Q: The target is a tyrosine phosphatase family protein from Actinomycetota, and the chain shown may be a single domain of it. Here are the target and the starting binder.
Target sequence: MSAIKVPAHAWIVPGSLAIAERPGGGGRSHRVARRNAEMAWWHEQGVRTIVSAMRSHHALTEYARLGYGTRWFPLKDAVQARGEIPQLADEVAQLIACEPGAVLVHCDRVSEWLAAIDAAIRLRLGLAADVGAAFEQAGADGMPVGDLARELLDPWSVLPPAA
Starting binder sequence: EKDVEDFIKNGKLDLTAEQIKELFDEDEVDADITISVTFDSESGIVKVVYKDKKGEFTSTGTDPFDVFNKVIDHSTIGDALENIAEVVDELMN

Structure prediction before any mutation:
């Protein structure tokens, strides 16, 4: 049982879908021991699949070694991200519907990139009626919502759920 | 405490196994491992040469993460390489 600091996160769908900073901390703050502890904590929360939006794929190798399912949707720049984020959101919707266990979605850190992912997923799952509501909900999750986050998301590319 | 950025001179970084252990708090780094990185902001080219007891692997390109990701696949020091990629990306942008 992990006794370590709980990573910064929010549950988009309680018990089924979490969004968070990278396990182990982002950028130069990243530490292997912290990653190991946080990964154990995520397993205790029911997470069995991890979706990474990081440019580096190294973490996915480590997740797979620990027995997690993995998906990789690297976000490199705003133009590429507008095409990639809708695909990430669609895959998350499929994972929740089809795979056992909870899904963790993460970037390197809590950022406007993660805010755009949060909003996109909420739109895809029908948790928000429009893009404005989606970003309000992302903000309530603790995500920084600004001009970049809105630029990163093409709301018309995110498929609504079936009625 | 030492930072990998302090070892970069004129877009060049050369690290031995001992330096990798020290900079990244790695307990086990094969003594034969070396990393050589060159990058140039004007051309945008990044080159990484990774060497271990099995041989040498070279990766070249314009996106530091794409370049380093290929090296990570050939190495046992992925955490160190990922950290270096972040620093190189920051310095090139």
């Amino acid at each position: 049982m992990s006794a370590i600091k709980v990573p910064a996160h929010a549950w988009i769908v309680p018990g089924s879908l979490a969004i968070a900073e990278r396990p182990g901390g982002g950028g130069r703050s990243h530490r292997v021991a912290r990653r190991n502890a946080e990964m154990a904590w995520w397993h205790e929360q029911g997470v069995r699949t991890i979706v990474s939006a990081m440019r580096s794929h190294h973490a996915l190798t480590e997740y797979a070694r620990l027995g997690y399912g993995t998906r990789w949707f690297p976000l490199k720049d705003a133009v590429q991200a507008r095409g990639e984020i809708p695909q990430l959101a669609d895959e998350v919707a499929q994972l929740i519907a089809c795979e056992p266990g909870a899904v963790l979605v993460h970037c390197d850190r809590v950022s406007e990139w993660l805010a755009a992912i949060d909003a996109a997923i909420r739109l895809r799952l029908g948790l928000a009626a429009d893009v404005g509501a989606a970003f309000e909900q992302a903000g309530a999750d603790g995500m920084p919502v600004g001009d970049l986050a809105r630029e990163l998301l093409d709301p018309w590319s995110v498929l609504p759920p079936a009625a | 405490e030492k930072d990998v950025e302090d070892f970069i001179k004129n877009g060049k970084l050369d690290l031995t196994a001992e330096q990798i252990k020290e900079l990244f708090d790695e307990d086990e780094v094969d003594a034969d491992i070396t990393i050589s990185v060159t990058f140039d902001s004007e051309s945008g080219i990044v080159k990484v040469v990774y060497k271990d007891k099995k041989g040498e692997f070279t990766s070249t390109g314009t996106d530091p993460f794409d370049v380093f990701n290929k090296v990570i696949d050939h190495s046992t020091i992925g955490d160190a390489l990922e950290n270096i990629a972040e620093v190189v990306d920051e310095l090139m942008n």
Every structure and every binding outcome discussed here is computed, and nothing has been measured. The first trial makes the replacement N93Q, at the very end of the binder's chain. N and Q are both uncharged amides, and Q is one carbon longer. What happens?

A: Predicted binding is essentially unchanged, so the starting design remains the incumbent. N93 sits in a terminal loop with no steady contact to the target, and Q93 finds none either. The backbone hydrogen bond from the binder's N69 to the target's H57 drops out of the model, but the ranking hardly responds. A likely reason for the flat result is that this position lies outside the working interface.

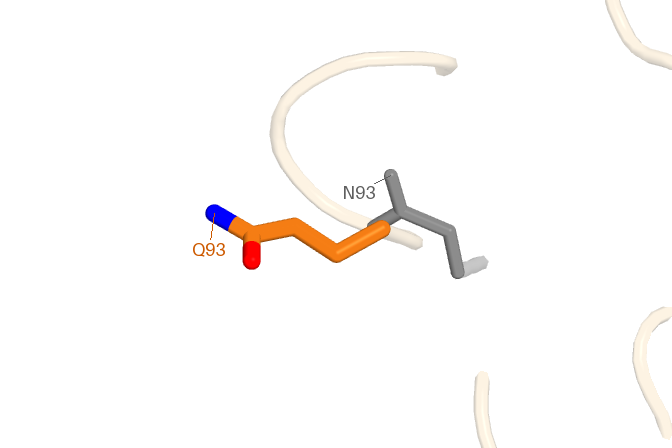
Close-up of N93Q, with the old side chain in gray and the new one in orange; no target residue is close enough to be drawn. Only one of the repeated predictions is pictured each time, with dashes for its possible hydrogen bonds; the description keeps to bonds found in a majority of the models.

Q: The next trial goes to helix 3 and the replacement E86F. E86 is acidic and lies near the target's D108, which is also acidic. F is uncharged, aromatic and much bulkier. How does that fare?

A: It is predicted to boost binding by a large margin, and the design with F86 becomes the incumbent. E86 offers only a like charge close to D108. F86 instead packs against the target's G27, M54 and D108, and the binder's D79 now also packs on H58. The salt bridges from the binder's D3 and E5 to R28 disappear, so the gain comes despite their loss. The probable reason is that a nonpolar ring suits this patch better than a negative charge facing another one.

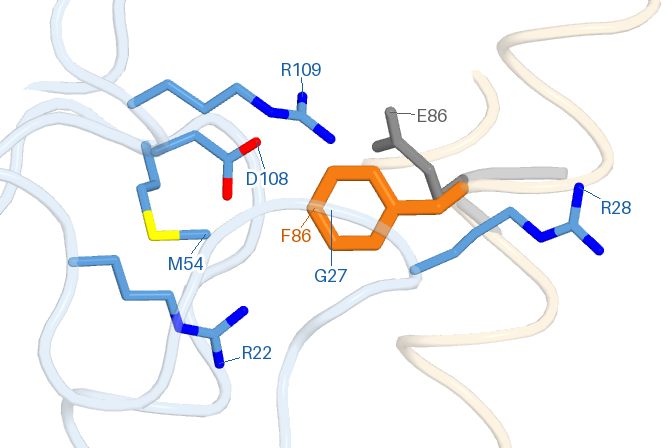
Close-up of E86F, with the target's G27, R28, M54 and D108 among the residues drawn.

Q: With F86 in place, a trial makes two replacements together: D73H on helix 2 and E82S on helix 3. D73 hydrogen-bonds to the target's H57. E82 forms a salt bridge with R22, hydrogen-bonds to S56, and packs on S56 and H58. What do the predictions say?

A: Predicted binding is greatly reduced, and the incumbent stays as it is. H73 has no steady contact with the target. S82 keeps the hydrogen bond to S56 and some packing on H58, but it is too short and has no charge to hold R22. The N69 backbone bond to H57 also goes, while D3 and E5 regain their salt bridges with R28 without rescuing the design. Losing two acidic side chains beside basic or polar target residues may explain the drop, but the pair cannot be separated here.

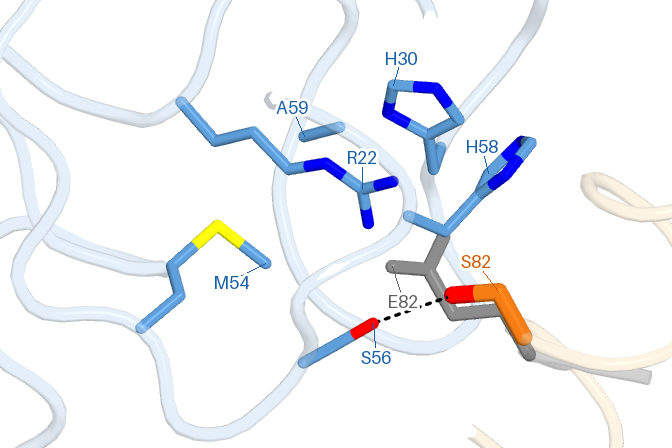
Close-up of E82S, with the target's R22, S56 and H58 among the residues drawn.

Q: Now a trial of G78V, at a helix 3 position that hardly contacts the target's H58. V adds a branched, nonpolar side chain where G has none. Does the extra surface matter?

A: It matters a great deal: G78V is predicted to diminish binding sharply, so G78 stays in the incumbent. V78 does pack on H58, but I72 loses its own packing there, and D79 loses its backbone hydrogen bond to the same residue. The salt bridges from D3 and E5 to R28 return, again without compensating. One reading is that V78 takes up room near H58 at the expense of its neighbours.

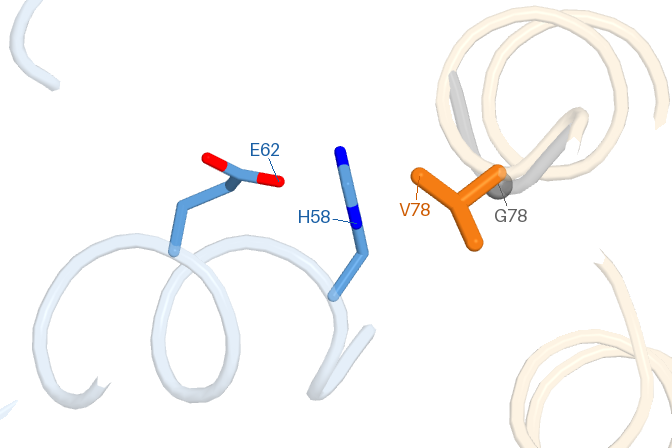
Close-up of G78V, with the target's H58 and E62 drawn.

Q: Position 82 comes up again, this time alone, with the replacement E82L. L is similar in bulk to E but nonpolar, so it can form neither a salt bridge nor a side-chain hydrogen bond. What is the outcome?

A: Predicted binding is about the same, and the incumbent keeps E82. The salt bridge with R22 and the hydrogen bond to S56 are gone, but L82 still packs on S56 and H58. Elsewhere the contacts reshuffle: D3 and E5 pair with R28 again, and N69 bonds to S56 instead of H57. Retained packing may be offsetting the lost polar contacts, which would make the charge at 82 useful but not essential.

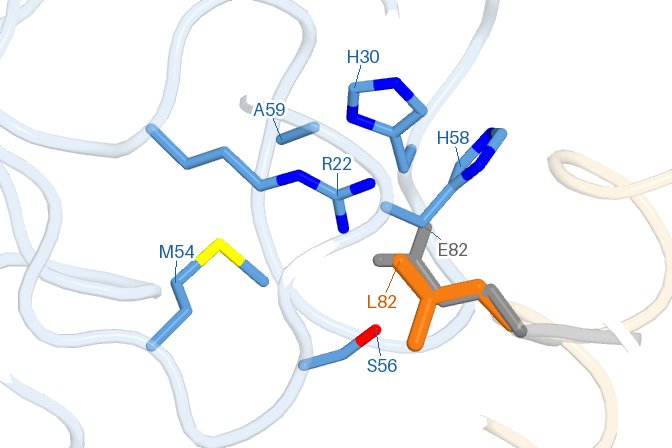
Close-up of E82L, with the target's R22, S56 and H58 among the residues drawn.

Q: The next trial pairs K12D, on strand 1, with N83D, on helix 3. K12 has no steady target contact, while N83 sits just within reach of the target's R28. Both replacements add negative charge. Where does this land?

A: Predicted binding is improved, a plain gain, and both replacements carry forward with F86 into the new incumbent. D83 forms a salt bridge with R28, and E5 regains one with the same residue. D12, like K12, has no steady contact. Opposite charges meeting at R28 offer a natural explanation, but this trial alone cannot show which replacement is responsible.

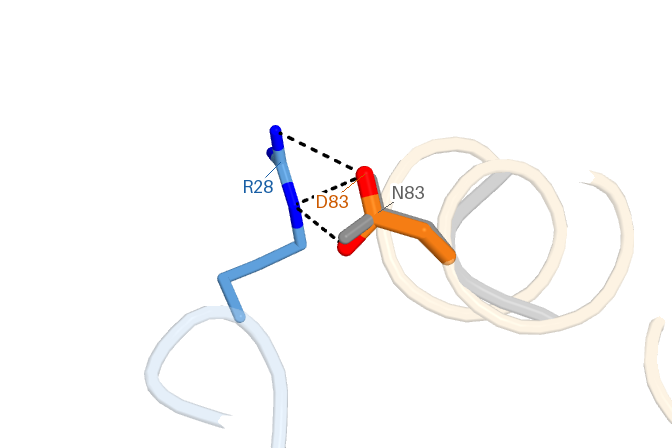
Close-up of N83D, with the target's R28 drawn.

Q: In this updated design, F86 packs on the target's G27, R28 and D108. A trial now makes the replacement F86E, restoring the starting residue at that one position. What follows?

A: Predicted binding falls by a large margin, and the incumbent keeps F86. E86 loses the packing and again puts a negative charge close to D108. This is the mirror image of E86F, now on a background with D12 and D83, and the inference is the same: the site favors a nonpolar ring over an acid.

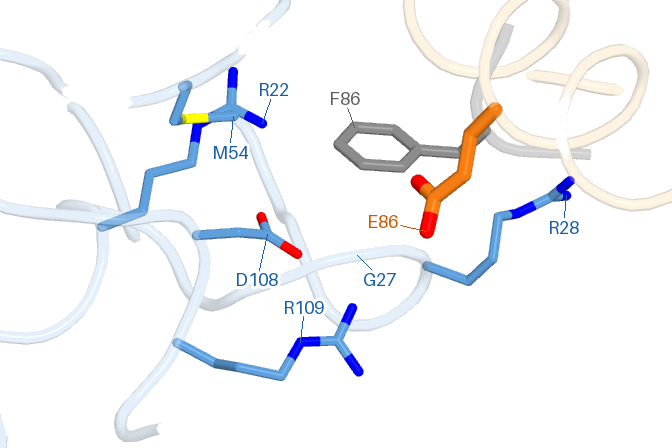
Close-up of F86E, with the target's G27, R28, M54 and D108 among the residues drawn.

Q: Next come two conservative-looking replacements in one trial, D63E and D73N. D63, in a loop, forms a salt bridge with the target's R55, and D73 hydrogen-bonds to H57. E keeps the charge but is longer; N keeps roughly the size but drops the charge. Are they tolerated?

A: Not as a pair: together they are predicted to diminish binding severely, and the incumbent is unchanged. The model no longer places the binder with confidence, so the new contacts cannot be read. The small shifts in length and charge may disturb the contacts with R55 and H57, but nothing here says which one matters more.

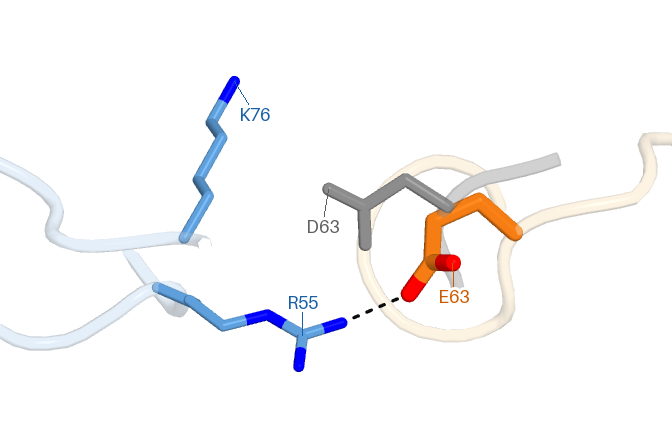
Close-up of D63E, with the target's R55 and K76 drawn.

Q: Another paired trial makes the replacements D66N, on helix 2, and V87M, on helix 3. D66 forms a salt bridge with the target's K76, and V87 packs on R28. What changes?

A: Predicted binding is reduced, though less drastically than in the previous trial, and the incumbent holds. N66 has no charge to pair with K76 and makes only a marginal contact. M87 packs on R28 just as V87 does. The lost salt bridge is the more visible change and a plausible cause, but the replacements are not tested separately.

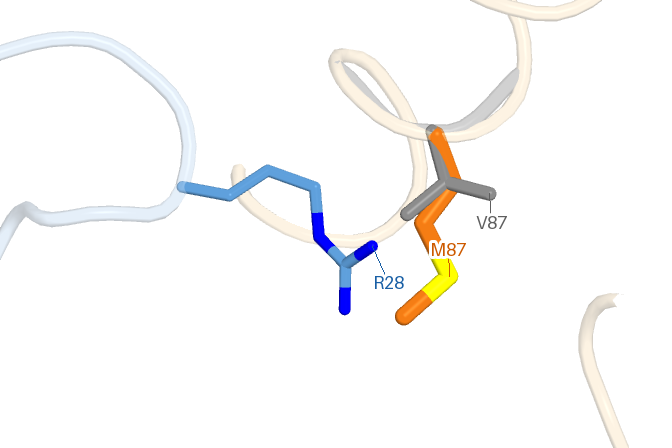
Close-up of V87M, with the target's R28 drawn.

Q: Helix 3 takes two more replacements at once, D79E and E82Y. D79 is busy: it forms a salt bridge with the target's R35, packs on V32 and H58, and hydrogen-bonds to H58 through both side chain and backbone. E82 still contacts R22, S56 and H58. What happens when both change?

A: Predicted binding drops by a large margin, and D79 and E82 remain in the incumbent. The model gives no trustworthy placement, so the new side chains' contacts are unknown. E79 keeps the charge but is longer, and Y82 is bulky and uncharged; a poor fit at either position could be the reason, and the trial does not tell them apart.

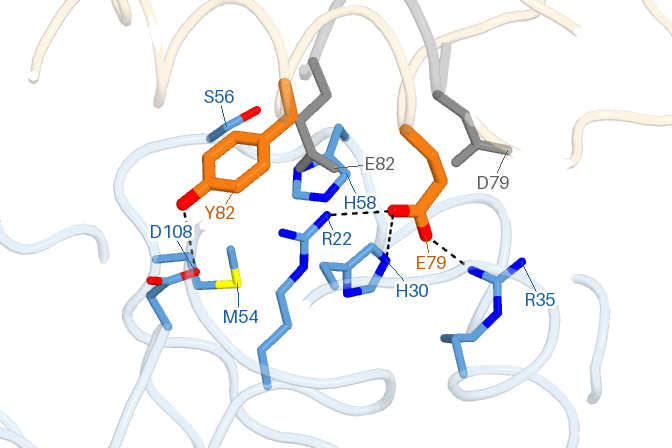
Close-up of D79E and E82Y, with the target's R22, R35, S56 and H58 among the residues drawn.

Q: A trial of D83N now takes position 83 back to its starting residue while D12 and F86 stay. N is close to D in size but uncharged. Does the salt bridge with the target's R28 prove important?

A: Predicted binding is about the same, so the incumbent keeps D83 without depending on it. N83 loses the salt bridge and only grazes R28. That suggests this charge pair adds little by itself, perhaps because other acidic residues lie near R28. It also casts doubt on D83 as the source of the earlier gain. K12D may contribute, but its lack of target contact leaves no clear explanation.

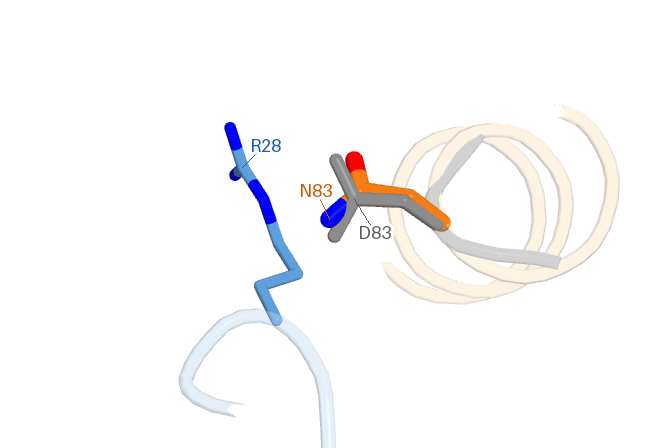
Close-up of D83N, with the target's R28 drawn.

Q: On helix 2, I72 packs on the target's H58. The replacement I72T swaps a nonpolar side chain for a smaller one with a hydroxyl. How does the trial turn out?

A: Predicted binding shows no real change, and I72 stays in the incumbent. T72 makes only slight contact with H58, so most of the packing is lost. H58 is also held by D79 and E82, which may be why this loss costs so little.

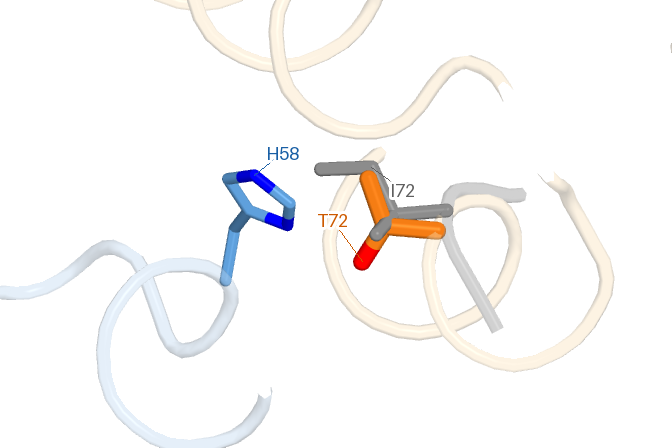
Close-up of I72T, with the target's H58 drawn.

Q: Position 86 returns with the replacement F86D. D is acidic like E but shorter, so it might sit farther from the target's D108. Does that help?

A: No; it is predicted to diminish binding greatly, and F86 remains. D86 has no steady target contact, and E82 loses its packing on H58. Even without a like charge close to D108, the packing on G27, R28 and D108 is gone, which is the likeliest reason for the drop.

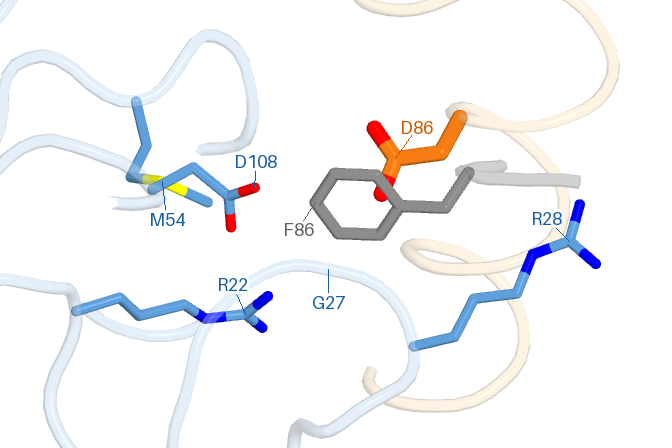
Close-up of F86D, with the target's G27, R28, M54 and D108 among the residues drawn.

Q: What about a trial combining E82R and F86I? The first reverses a charge near the target's R22, and the second keeps a nonpolar side chain but removes the aromatic ring.

A: Predicted binding is far lower, and the incumbent stands. The binder settles in a different pose, where R82 has no steady contact and I86 packs on R55. Placing a positive charge near R22 is a reasonable suspect, but with both residues changed and the pose altered, neither can be blamed alone.

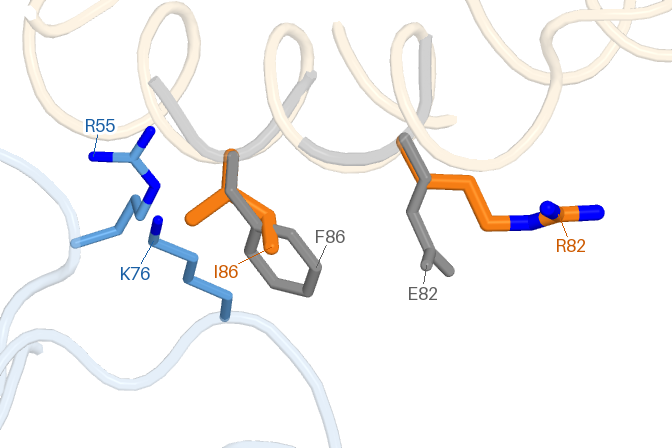
Close-up of E82R and F86I, with the old binder laid onto the new pose and the target's R55 and K76 drawn.

Q: One more trial revisits position 78 with the replacement G78F, putting a large aromatic ring beside the target's H58. Does a ring do better than V there?

A: It does not: predicted binding is again greatly reduced, and the incumbent keeps G78. F78 packs on H58, but the pose shifts and D79 loses its backbone hydrogen bond to H58, as it also does with V78. Both results fit the idea that a side chain here crowds the helix against the target.

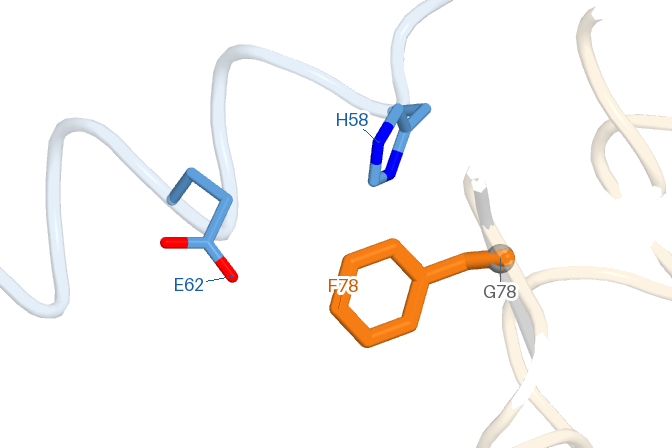
Close-up of G78F, with the target's H58 and E62 drawn.

Q: That is the last trial. Which design stands as the overall best, and what does this target want from a binder?

A: The best is the starting design with K12D, N83D and E86F, and its predicted binding is far better than the start's.
Final binder sequence: EKDVEDFIKNGDLDLTAEQIKELFDEDEVDADITISVTFDSESGIVKVVYKDKKGEFTSTGTDPFDVFNKVIDHSTIGDALEDIAFVVDELMN

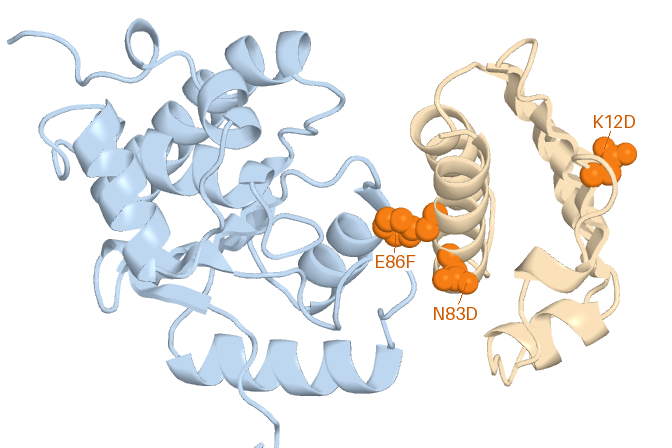
The whole final complex, with the target in pale blue, the binder in pale orange, and the side chains that differ from the start as orange spheres.

Q: Which positions carry the interface, and what should each one hold?

A: The clearest preference is at position 86, where the predictions favor F: it packs on G27, R28 and D108, and both E and D are far worse there. I is tried only alongside E82R, so other nonpolar side chains remain an open question. Position 78 favors G, since V and F each cost a great deal despite gaining contact with H58.

The target's basic residues suit acidic partners: D63 with R55, D66 with K76, D79 with R35, and E82 with R22. D73 adds a hydrogen bond to H57. Keeping these is the cautious choice, but the evidence for D63, D66, D73 and D79 comes only from paired replacements. At 82, L alone does about as well as E, so packing on S56 and H58 may suffice; S, Y and R appear only in pairs that do worse.

Some positions are more forgiving. I72 can become T, D83 can become N, and N93 can become Q with little predicted effect. The salt bridges from D3 and E5 to R28 come and go without tracking the outcome. What the predictions advise against is an acid at 86, any added bulk at 78, and judging a replacement by the number of contacts it gains.